# Designing a minibinder for a centromere protein S-like target

A tyrosine on one of the target's helices, surrounded by leucines and close to a lysine, offers a binder both a ring to pack against and a hydroxyl for hydrogen bonding. The target is a centromere protein S-like protein from Euwallacea, and the binder is a helical minibinder of 93 residues.

Target sequence: MNTEHFEQDVRQHISSCSKEISNEVGNYLGMTFDPKALDLIAELIYKKLSVYGADLEAFQKHSKRSTINTDDVKLLVRRNESLTKMVNEKIQSLENKGPSEIKEKIKAVTQ

Starting binder: MSEEEFLEDVKKESEEVEEFLKENGVDDEAIELLMEVMEKSMEELAKDLLNNEEFKKFFSNEKKQKRALKVLLKKLKNYFIKIVLRIYKLLKK

Predicted structure:
């Protein structure tokens, strides 16, 4: 696979979806996002994906399991000290409280 | 569209993302953790954009800018999670 063509296709797909989603948000907020602002957002999102990308590849090679678990997420963020601290604290909290419900986390995220 | 309808749509989209992650082999605890990682990543992205001088010129009001960005990135988070997983399954071929 030609990596450069794939990366360009992903970048353009993110830009297209950003524009579609911005129309929904614009209708809600009564505004329109400048397309160049969306391009900046898409560029930064793509850079973030590239960082996560190499680490997700290591997941599947290491695990050989069909299931992605919390150890895989811990590995994903290992190069970001702030995220690593948050992930380690959350994993410890989940072990102490037992399994958390997805519904409870959605509520926390939406607040 | 009303605020209640918009928030309900975001909630439904988040539920669809959770189901997508389950279908792709992510266990419940990992889903919860991944959603929080992505939320934090979007917050960091928002801070970077709010400090970007080129991005600032697209808005005349800082409060509106922050609100618009927060809402936009919340919707993009759900899409971003789907993309990340699909990209890596394709690259692993």
């Amino acid at each position: 696979m030609n990596t450069e063509h794939f990366e360009q296709d992903v970048r353009q797909h993110i830009s297209s979806c950003s524009k579609e989603i911005s129309n929904e948000v614009g209708n809600y907020l009564g505004m329109t996002f400048d397309p160049k602002a969306l391009d900046l957002i898409a560029e930064l999102i793509y850079k973030k994906l590239s960082v996560y990308g190499a680490d997700l590849e290591a997941f599947q090679k290491h695990s050989k399991r069909s299931t992605i678990n919390t150890d895989d997420v811990k590995l994903l963020v290992r190069r970001n000290e702030s995220l690593t601290k948050m992930v380690n604290e959350k994993i410890q909290s989940l072990e102490n409280k037992g399994p958390s419900e997805i519904k409870e986390k959605i509520k926390a995220v939406t607040q | 569209m009303s605020e209640e309808e918009f928030l309900e749509d975001v909630k439904k989209e988040s539920e669809e993302v959770e189901e997508f992650l389950k279908e792709n082999g992510v266990d419940d605890e990992a889903i919860e953790l991944l959603m929080e990682v992505m939320e934090k990543s979007m917050e960091e992205l928002a801070k970077d954009l709010l400090n970007n001088e080129e991005f600032k010129k697209f808005f005349s009001n800082e409060k509106k800018q922050k609100r618009a960005l927060k809402v936009l990135l919340k919707k993009l988070k759900n899409y971003f999670i789907k993309i990340v997983l699909r990209i890596y399954k394709l690259l692993k071929k």

All structures and binding effects here come from evaluating computer models, not from measurement. Each candidate carries substitutions in the binder and is compared with the parent, the best design so far.

## Ala30 to Glu

Changing Ala30 to Glu is predicted to weaken binding. Both side chains lie against target Asn69 and Thr70 from helix 2, but with glutamate the preceding binder loop loses two backbone hydrogen bonds to target Ile68. The longer, charged side chain probably pushes the loop away. The parent stays.

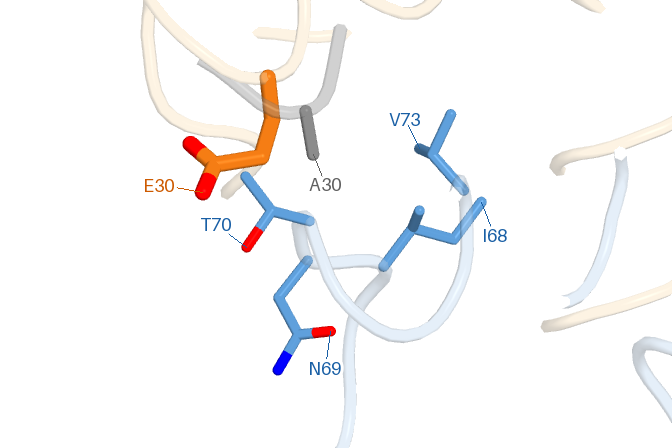
Ala30 to Glu beside target Ile68, Asn69 and Thr70, with the old side chain gray, the new one orange and target residues blue. These views use one predicted model apiece and draw its polar contacts as dashes; the text follows the consensus of the predictions, so the two can differ.

## Val37 to Ile and Ala68 to Leu

With Val37 to Ile and Ala68 to Leu, the candidate comes out behind in the prediction. Ile37 adds contacts with target Tyr52 and Val87, and Leu68 reaches target Leu29. However, binder Leu72 and Lys75 lose their packing on target Phe33 and Ile21, respectively. Extra bulk may displace neighbors, though neither substitution can be singled out. Both are dropped.

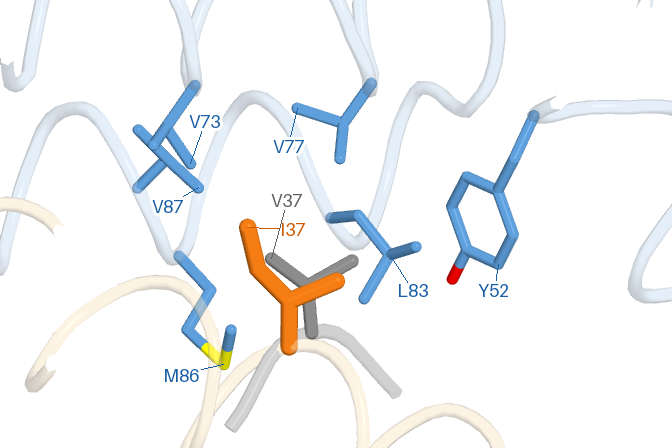
Val37 to Ile among target Tyr52, Val77, Met86 and Val87.

## Phe6 to Trp, Leu33 to His and Phe59 to Met

Combining Phe6 to Trp, Leu33 to His and Phe59 to Met is predicted to weaken binding severely, and no reliable complex emerges. In the parent, Phe6 meets target Tyr28, Phe59 covers target Met31 and Phe33, and Leu33 nestles among target Val73, Val87 and Ile91. Polar histidine seems ill suited to that greasy pocket, but any of the three could be responsible. The parent is retained.

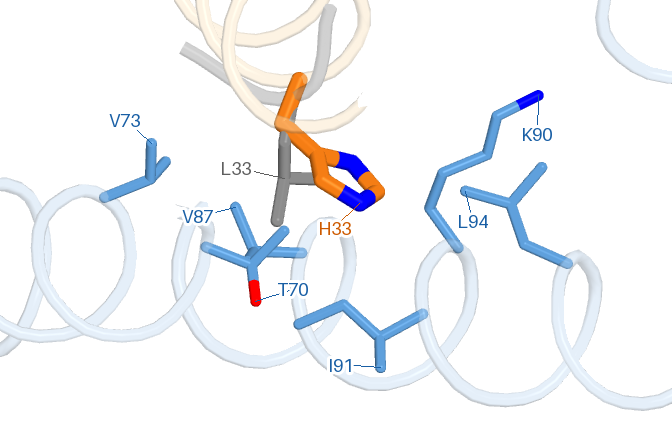
Leu33 to His with target Thr70, Val73, Val87, Lys90 and Ile91.

## Ala30 to Gln and Glu39 to Arg

Ala30 to Gln with Glu39 to Arg gives a much poorer predicted binder, again without a dependable placement on the target. Glu39 has no consistent target partner in the parent, whereas Ala30 sits against the target surface. Together with the glutamate result, this suggests limited room at position 30, although the charge reversal at 39 may contribute. Neither is kept.

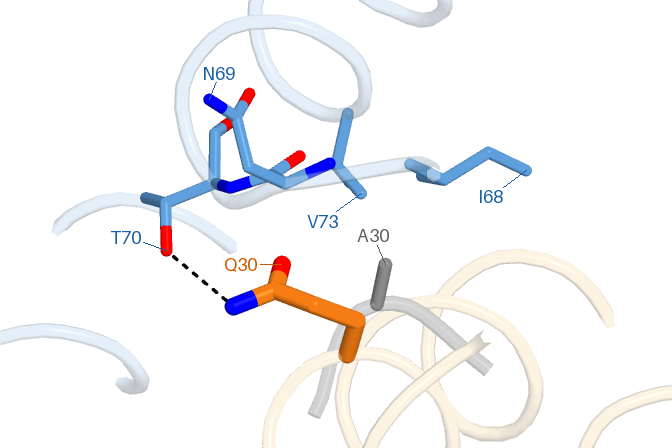
Ala30 to Gln near target Ile68, Asn69 and Thr70.

## Asp27 to Glu, Glu36 to Asp and Phe80 to Met

The combination of Asp27 to Glu, Glu36 to Asp and Phe80 to Met is predicted to strengthen binding. One carbon longer, Glu27 adds a hydrogen bond to target Thr67 while preserving the loop's backbone bond to target Ile68. Asp36 retains the salt bridge to target Lys90, and Met80 covers target Ile45 and Leu49 as phenylalanine does. The new hydrogen bond is a plausible cause, but the credit belongs to the set. This candidate becomes the parent.

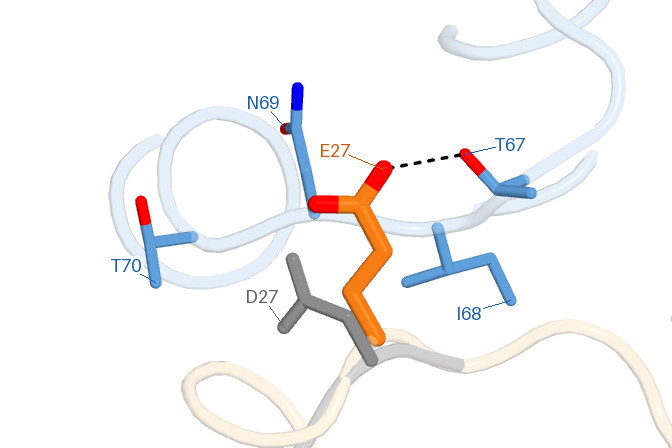
Asp27 to Glu alongside target Thr67, Ile68 and Asn69.

## Leu72 to Met

Replacing Leu72 with Met leaves predicted binding about the same. This helix 4 residue keeps target Ser22 and Phe33 as partners and trades target Ile21 and Val25 for Leu38. One hydrophobic fit appears about as good as the other, and leucine stays.

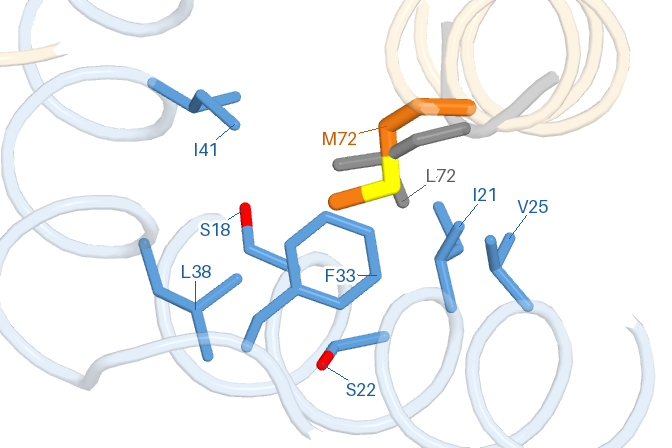
Leu72 to Met among target Ile21, Ser22, Val25, Phe33 and Leu38.

## Val84 to Phe

The Val84 to Phe candidate is expected to be a weaker binder. Valine packs from helix 4 against target Leu49 and Tyr52, whereas phenylalanine leaves both and meets target Leu76. The ring is probably too large for valine's niche, and it is not adopted.

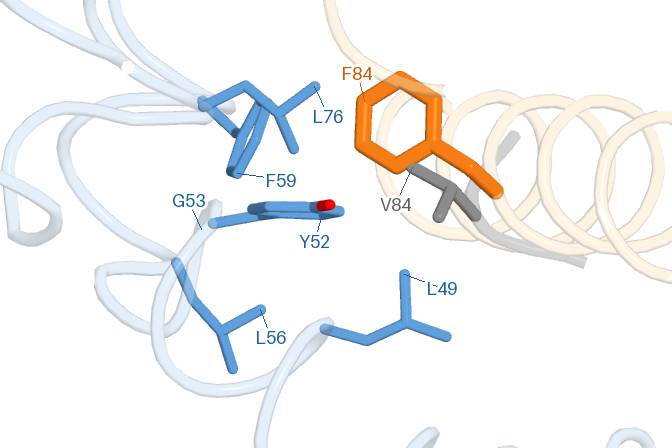
Val84 to Phe with target Leu49, Tyr52 and Leu76.

## Leu45 to Ile

Leu45 to Ile comes out ahead in the prediction. In the parent, this helix 2 leucine touches only target Leu44, while isoleucine also reaches target Ile45 and Lys48. Nearby, binder Val37 gains contact with target Tyr52. The two side chains are isomers, so the benefit likely comes from shape, with branching nearer the backbone fitting this surface better. Ile45 passes into the new parent.

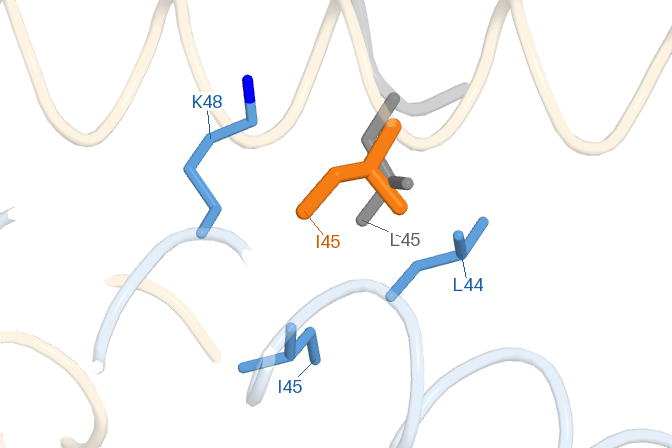
Leu45 to Ile facing target Leu44, Ile45 and Lys48.

## Glu4 to Lys, Glu29 to Asp and Tyr79 to Phe

A candidate carrying Glu4 to Lys, Glu29 to Asp and Tyr79 to Phe is predicted to bind worse. Position 4 has no lasting target contact either way, and Asp29 rests on target Leu94, which glutamate only grazes. Phe79 adds target His13 and Ile14 to its partners Cys17 and Ile21. Binder Asp36 loses target Met86, but the contacts offer no clear explanation. The parent stands.

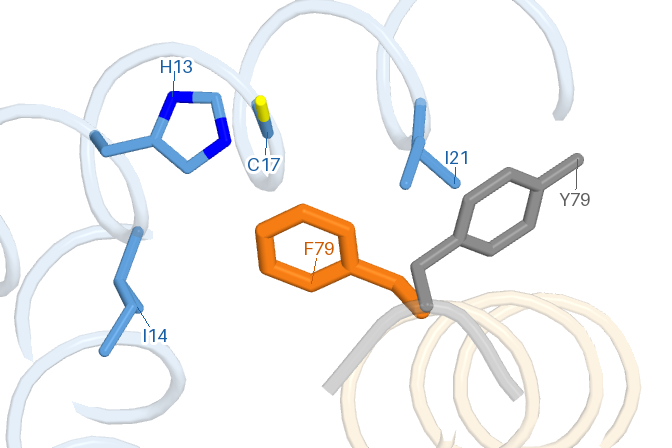
Tyr79 to Phe beside target His13, Ile14, Cys17 and Ile21.

## Lys40 to Tyr, Leu76 to Phe and Tyr88 to Trp

Together, Lys40 to Tyr, Leu76 to Phe and Tyr88 to Trp fall far behind in the prediction. Tyr40 adds target Met86, and Phe76 reaches target Ile41 and Ile45. Position 88 leaves target Glu57 for a different patch around target Phe59, Ile68 and Leu76. Three side chains grow at once, so the cause is unresolved, and the set is discarded.

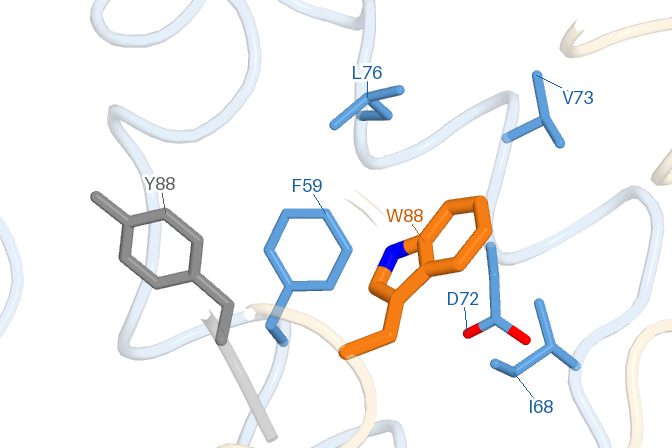
Tyr88 to Trp near target Phe59, Ile68 and Leu76, with the old binder laid onto the new pose.

## Val71 to Ala and Leu76 to Phe

Pairing Val71 to Ala with Leu76 to Phe yields a better predicted binder. Phe76 keeps target Ile21, gives up Cys17 and gains Ser18, Ile41 and Ile45, bridging two target helices. Ala71 retains target Tyr28 but releases Val25 and Leu29. The ring may fill a hydrophobic hollow while alanine lets helix 4 settle, although neither is tested alone. This becomes the parent, showing that a substitution from a losing set can belong to a winning one.

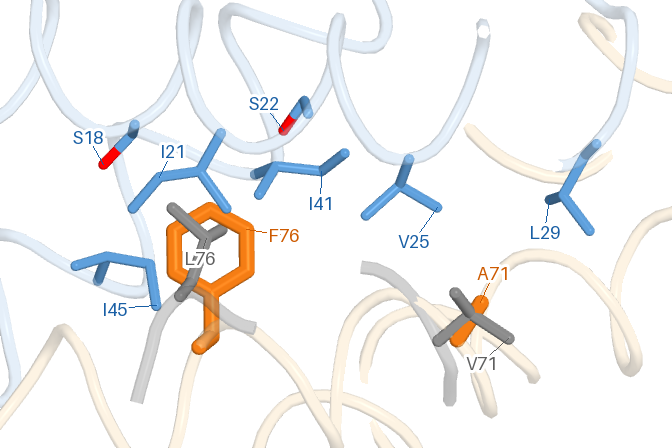
Leu76 to Phe and Val71 to Ala with target Ser18, Ile21, Val25, Leu29, Ile41 and Ile45.

## Lys40 to Tyr

On its own, Lys40 to Tyr is predicted to bind much worse. Lysine lies across target Leu83 and Met86, while tyrosine here meets Ser82 and Leu83. Next door, binder Ser41 loses its packing on target Lys48 and Tyr52. A rigid ring may disturb helix 2 where a flexible chain fits, so lysine remains.

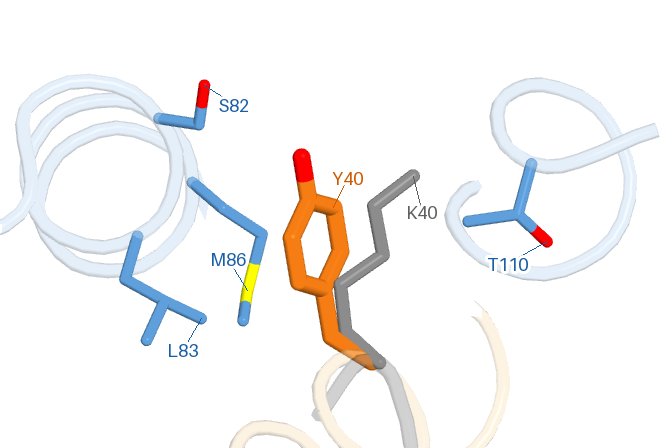
Lys40 to Tyr beside target Ser82, Leu83 and Met86.

## Tyr88 to Trp

Tyr88 to Trp alone is expected to give a far weaker binder. Tyrosine rests on target Leu56, Glu57 and Gln60, but tryptophan again moves to the patch around target Phe59, Ile68 and Leu76. Binder Leu34, Asp36 and Ser41 all lose contacts, suggesting that the larger ring is accommodated at the expense of helix 2. Tyrosine is kept. Either this substitution or Tyr40 could account for the earlier aromatic trio's result.

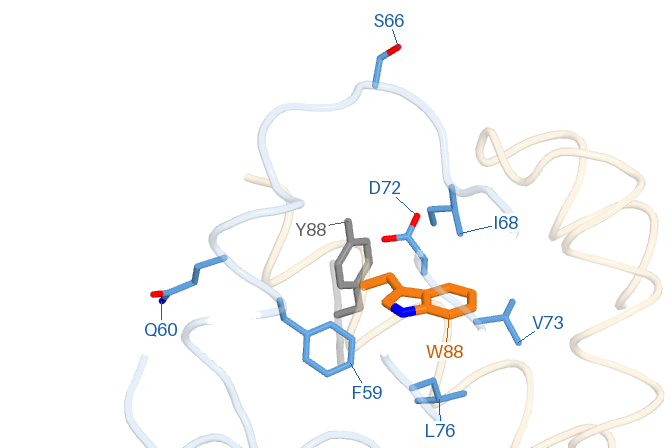
Tyr88 to Trp among target Phe59, Gln60, Ile68, Val73 and Leu76.

## Phe58 to Asn and Ile83 to Met

Phe58 to Asn with Ile83 to Met is predicted to weaken binding. From helix 3, phenylalanine covers target Asp34, Lys36 and Ala37. Asparagine instead touches target Phe33 and hydrogen bonds to the Asp34 backbone. Met83 keeps target Ile14 and Leu49 and adds His13. One polar bond may not repay the lost ring packing, though methionine could share the blame. The parent is unchanged.

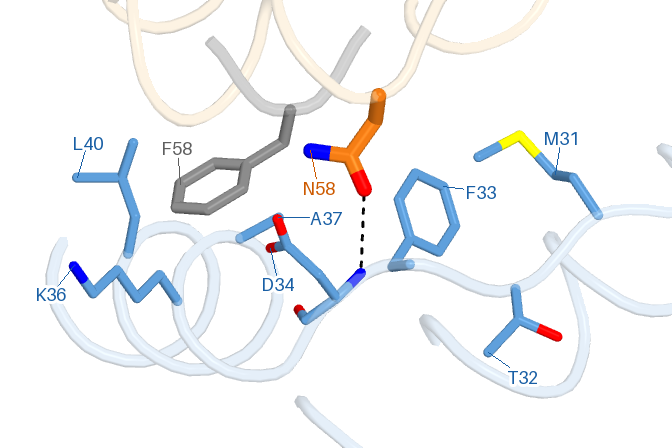
Phe58 to Asn near target Phe33, Asp34, Lys36 and Ala37.

## Glu29 to Asp, Phe58 to Asn and Ile83 to Met

Glu29 to Asp, Phe58 to Asn and Ile83 to Met make a poorer predicted binder than the parent. Asp29 again touches target Leu94, Asn58 has only its bond to the target Asp34 backbone, and Met83 loses target Ile14. Adding aspartate does not rescue the pair, and all three are set aside.

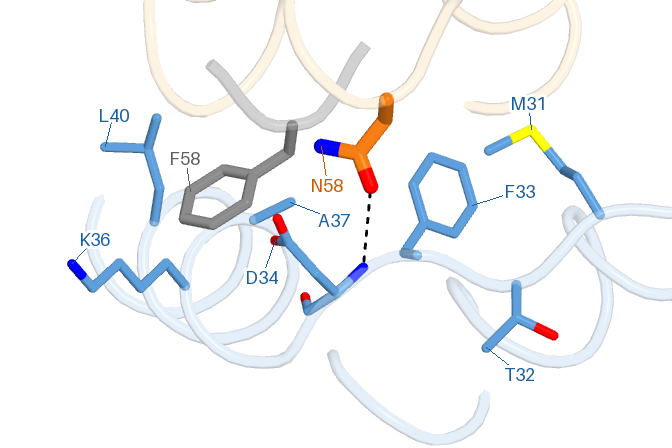
Phe58 to Asn with target Asp34, Lys36 and Ala37.

## Glu44 to Ser and Asp48 to Ile

With Glu44 to Ser and Asp48 to Ile, the candidate is predicted to bind far worse. Glu44 forms a salt bridge with target Lys48 and a hydrogen bond with target Asn80, and short, neutral serine makes neither. Ile48 packs on target Leu44, which aspartate hardly reaches. The lost polar pairing is the likeliest cause, though two negative charges disappear together. Both acids stay.

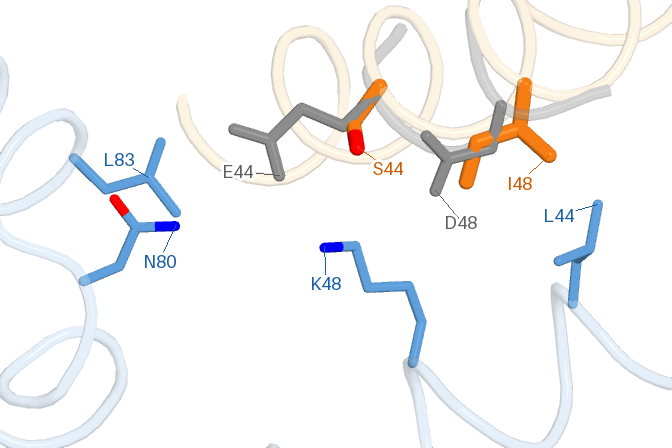
Glu44 to Ser and Asp48 to Ile facing target Leu44, Lys48 and Asn80.

## Ser41 to Asp and Tyr79 to Phe

Ser41 to Asp plus Tyr79 to Phe is expected to be a much weaker binder. Asp41 keeps the hydrogen bond to target Tyr52 and adds a salt bridge to target Lys48, while Phe79 gains target Ile14 and Ile45. These gains do not explain the outcome. Burying a carboxylate beside binder Glu44 may be costly, but Phe79 also appears in an earlier losing set. Neither is carried forward.

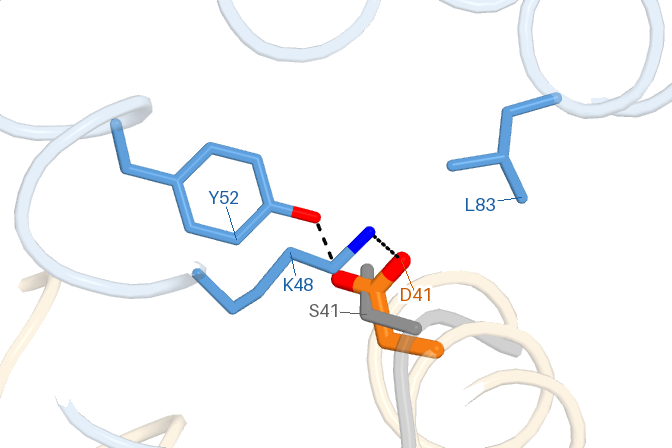
Ser41 to Asp with target Lys48, Tyr52 and Leu83.

## What the predictions favor for this target

The best design carries Asp27 to Glu, Glu36 to Asp, Leu45 to Ile, Val71 to Ala, Leu76 to Phe and Phe80 to Met. It is predicted to bind far better than the starting design, with a confidently modelled interface.

Final binder: MSEEEFLEDVKKESEEVEEFLKENGVEDEAIELLMDVMEKSMEEIAKDLLNNEEFKKFFSNEKKQKRALKALLKKFKNYMIKIVLRIYKLLKK

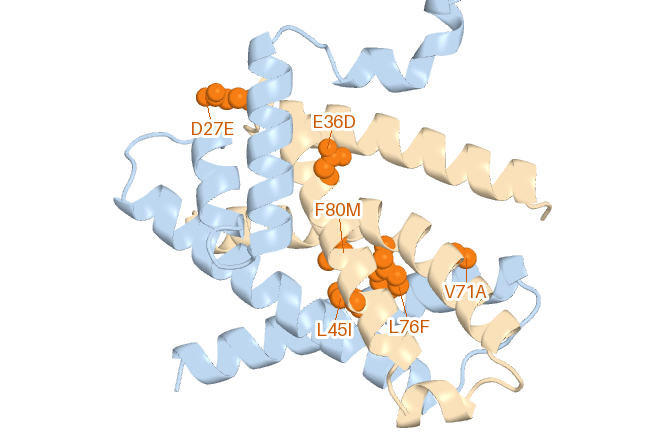
The final complex, with the target pale blue, the binder pale orange and side chains that differ from the start as orange spheres.

The predictions favor hydrophobic side chains matched to the shape of each site. On the binder, that means isoleucine at 45, valine at 84, leucine or methionine at 72, and phenylalanine at 76 accompanied by alanine at 71. Leu33, Phe58 and Phe59 cover further nonpolar patches and seem worth preserving, although each is changed only alongside other residues.

The favored polar contacts join binder Glu27 to target Thr67 and the Ile68 backbone, Asp36 to target Lys90, Ser41 to target Tyr52, and Glu44 to target Lys48 and Asn80. A small residue at binder position 30 appears to protect the loop's backbone pairing.

The predictions argue most directly against glutamate at 30, tyrosine at 40, phenylalanine at 84 and tryptophan at 88. Less certainly, they disfavor adding charge at 41 or removing it at 44. Across this interface, a new contact looks most useful when the surrounding packing and hydrogen bonds survive it.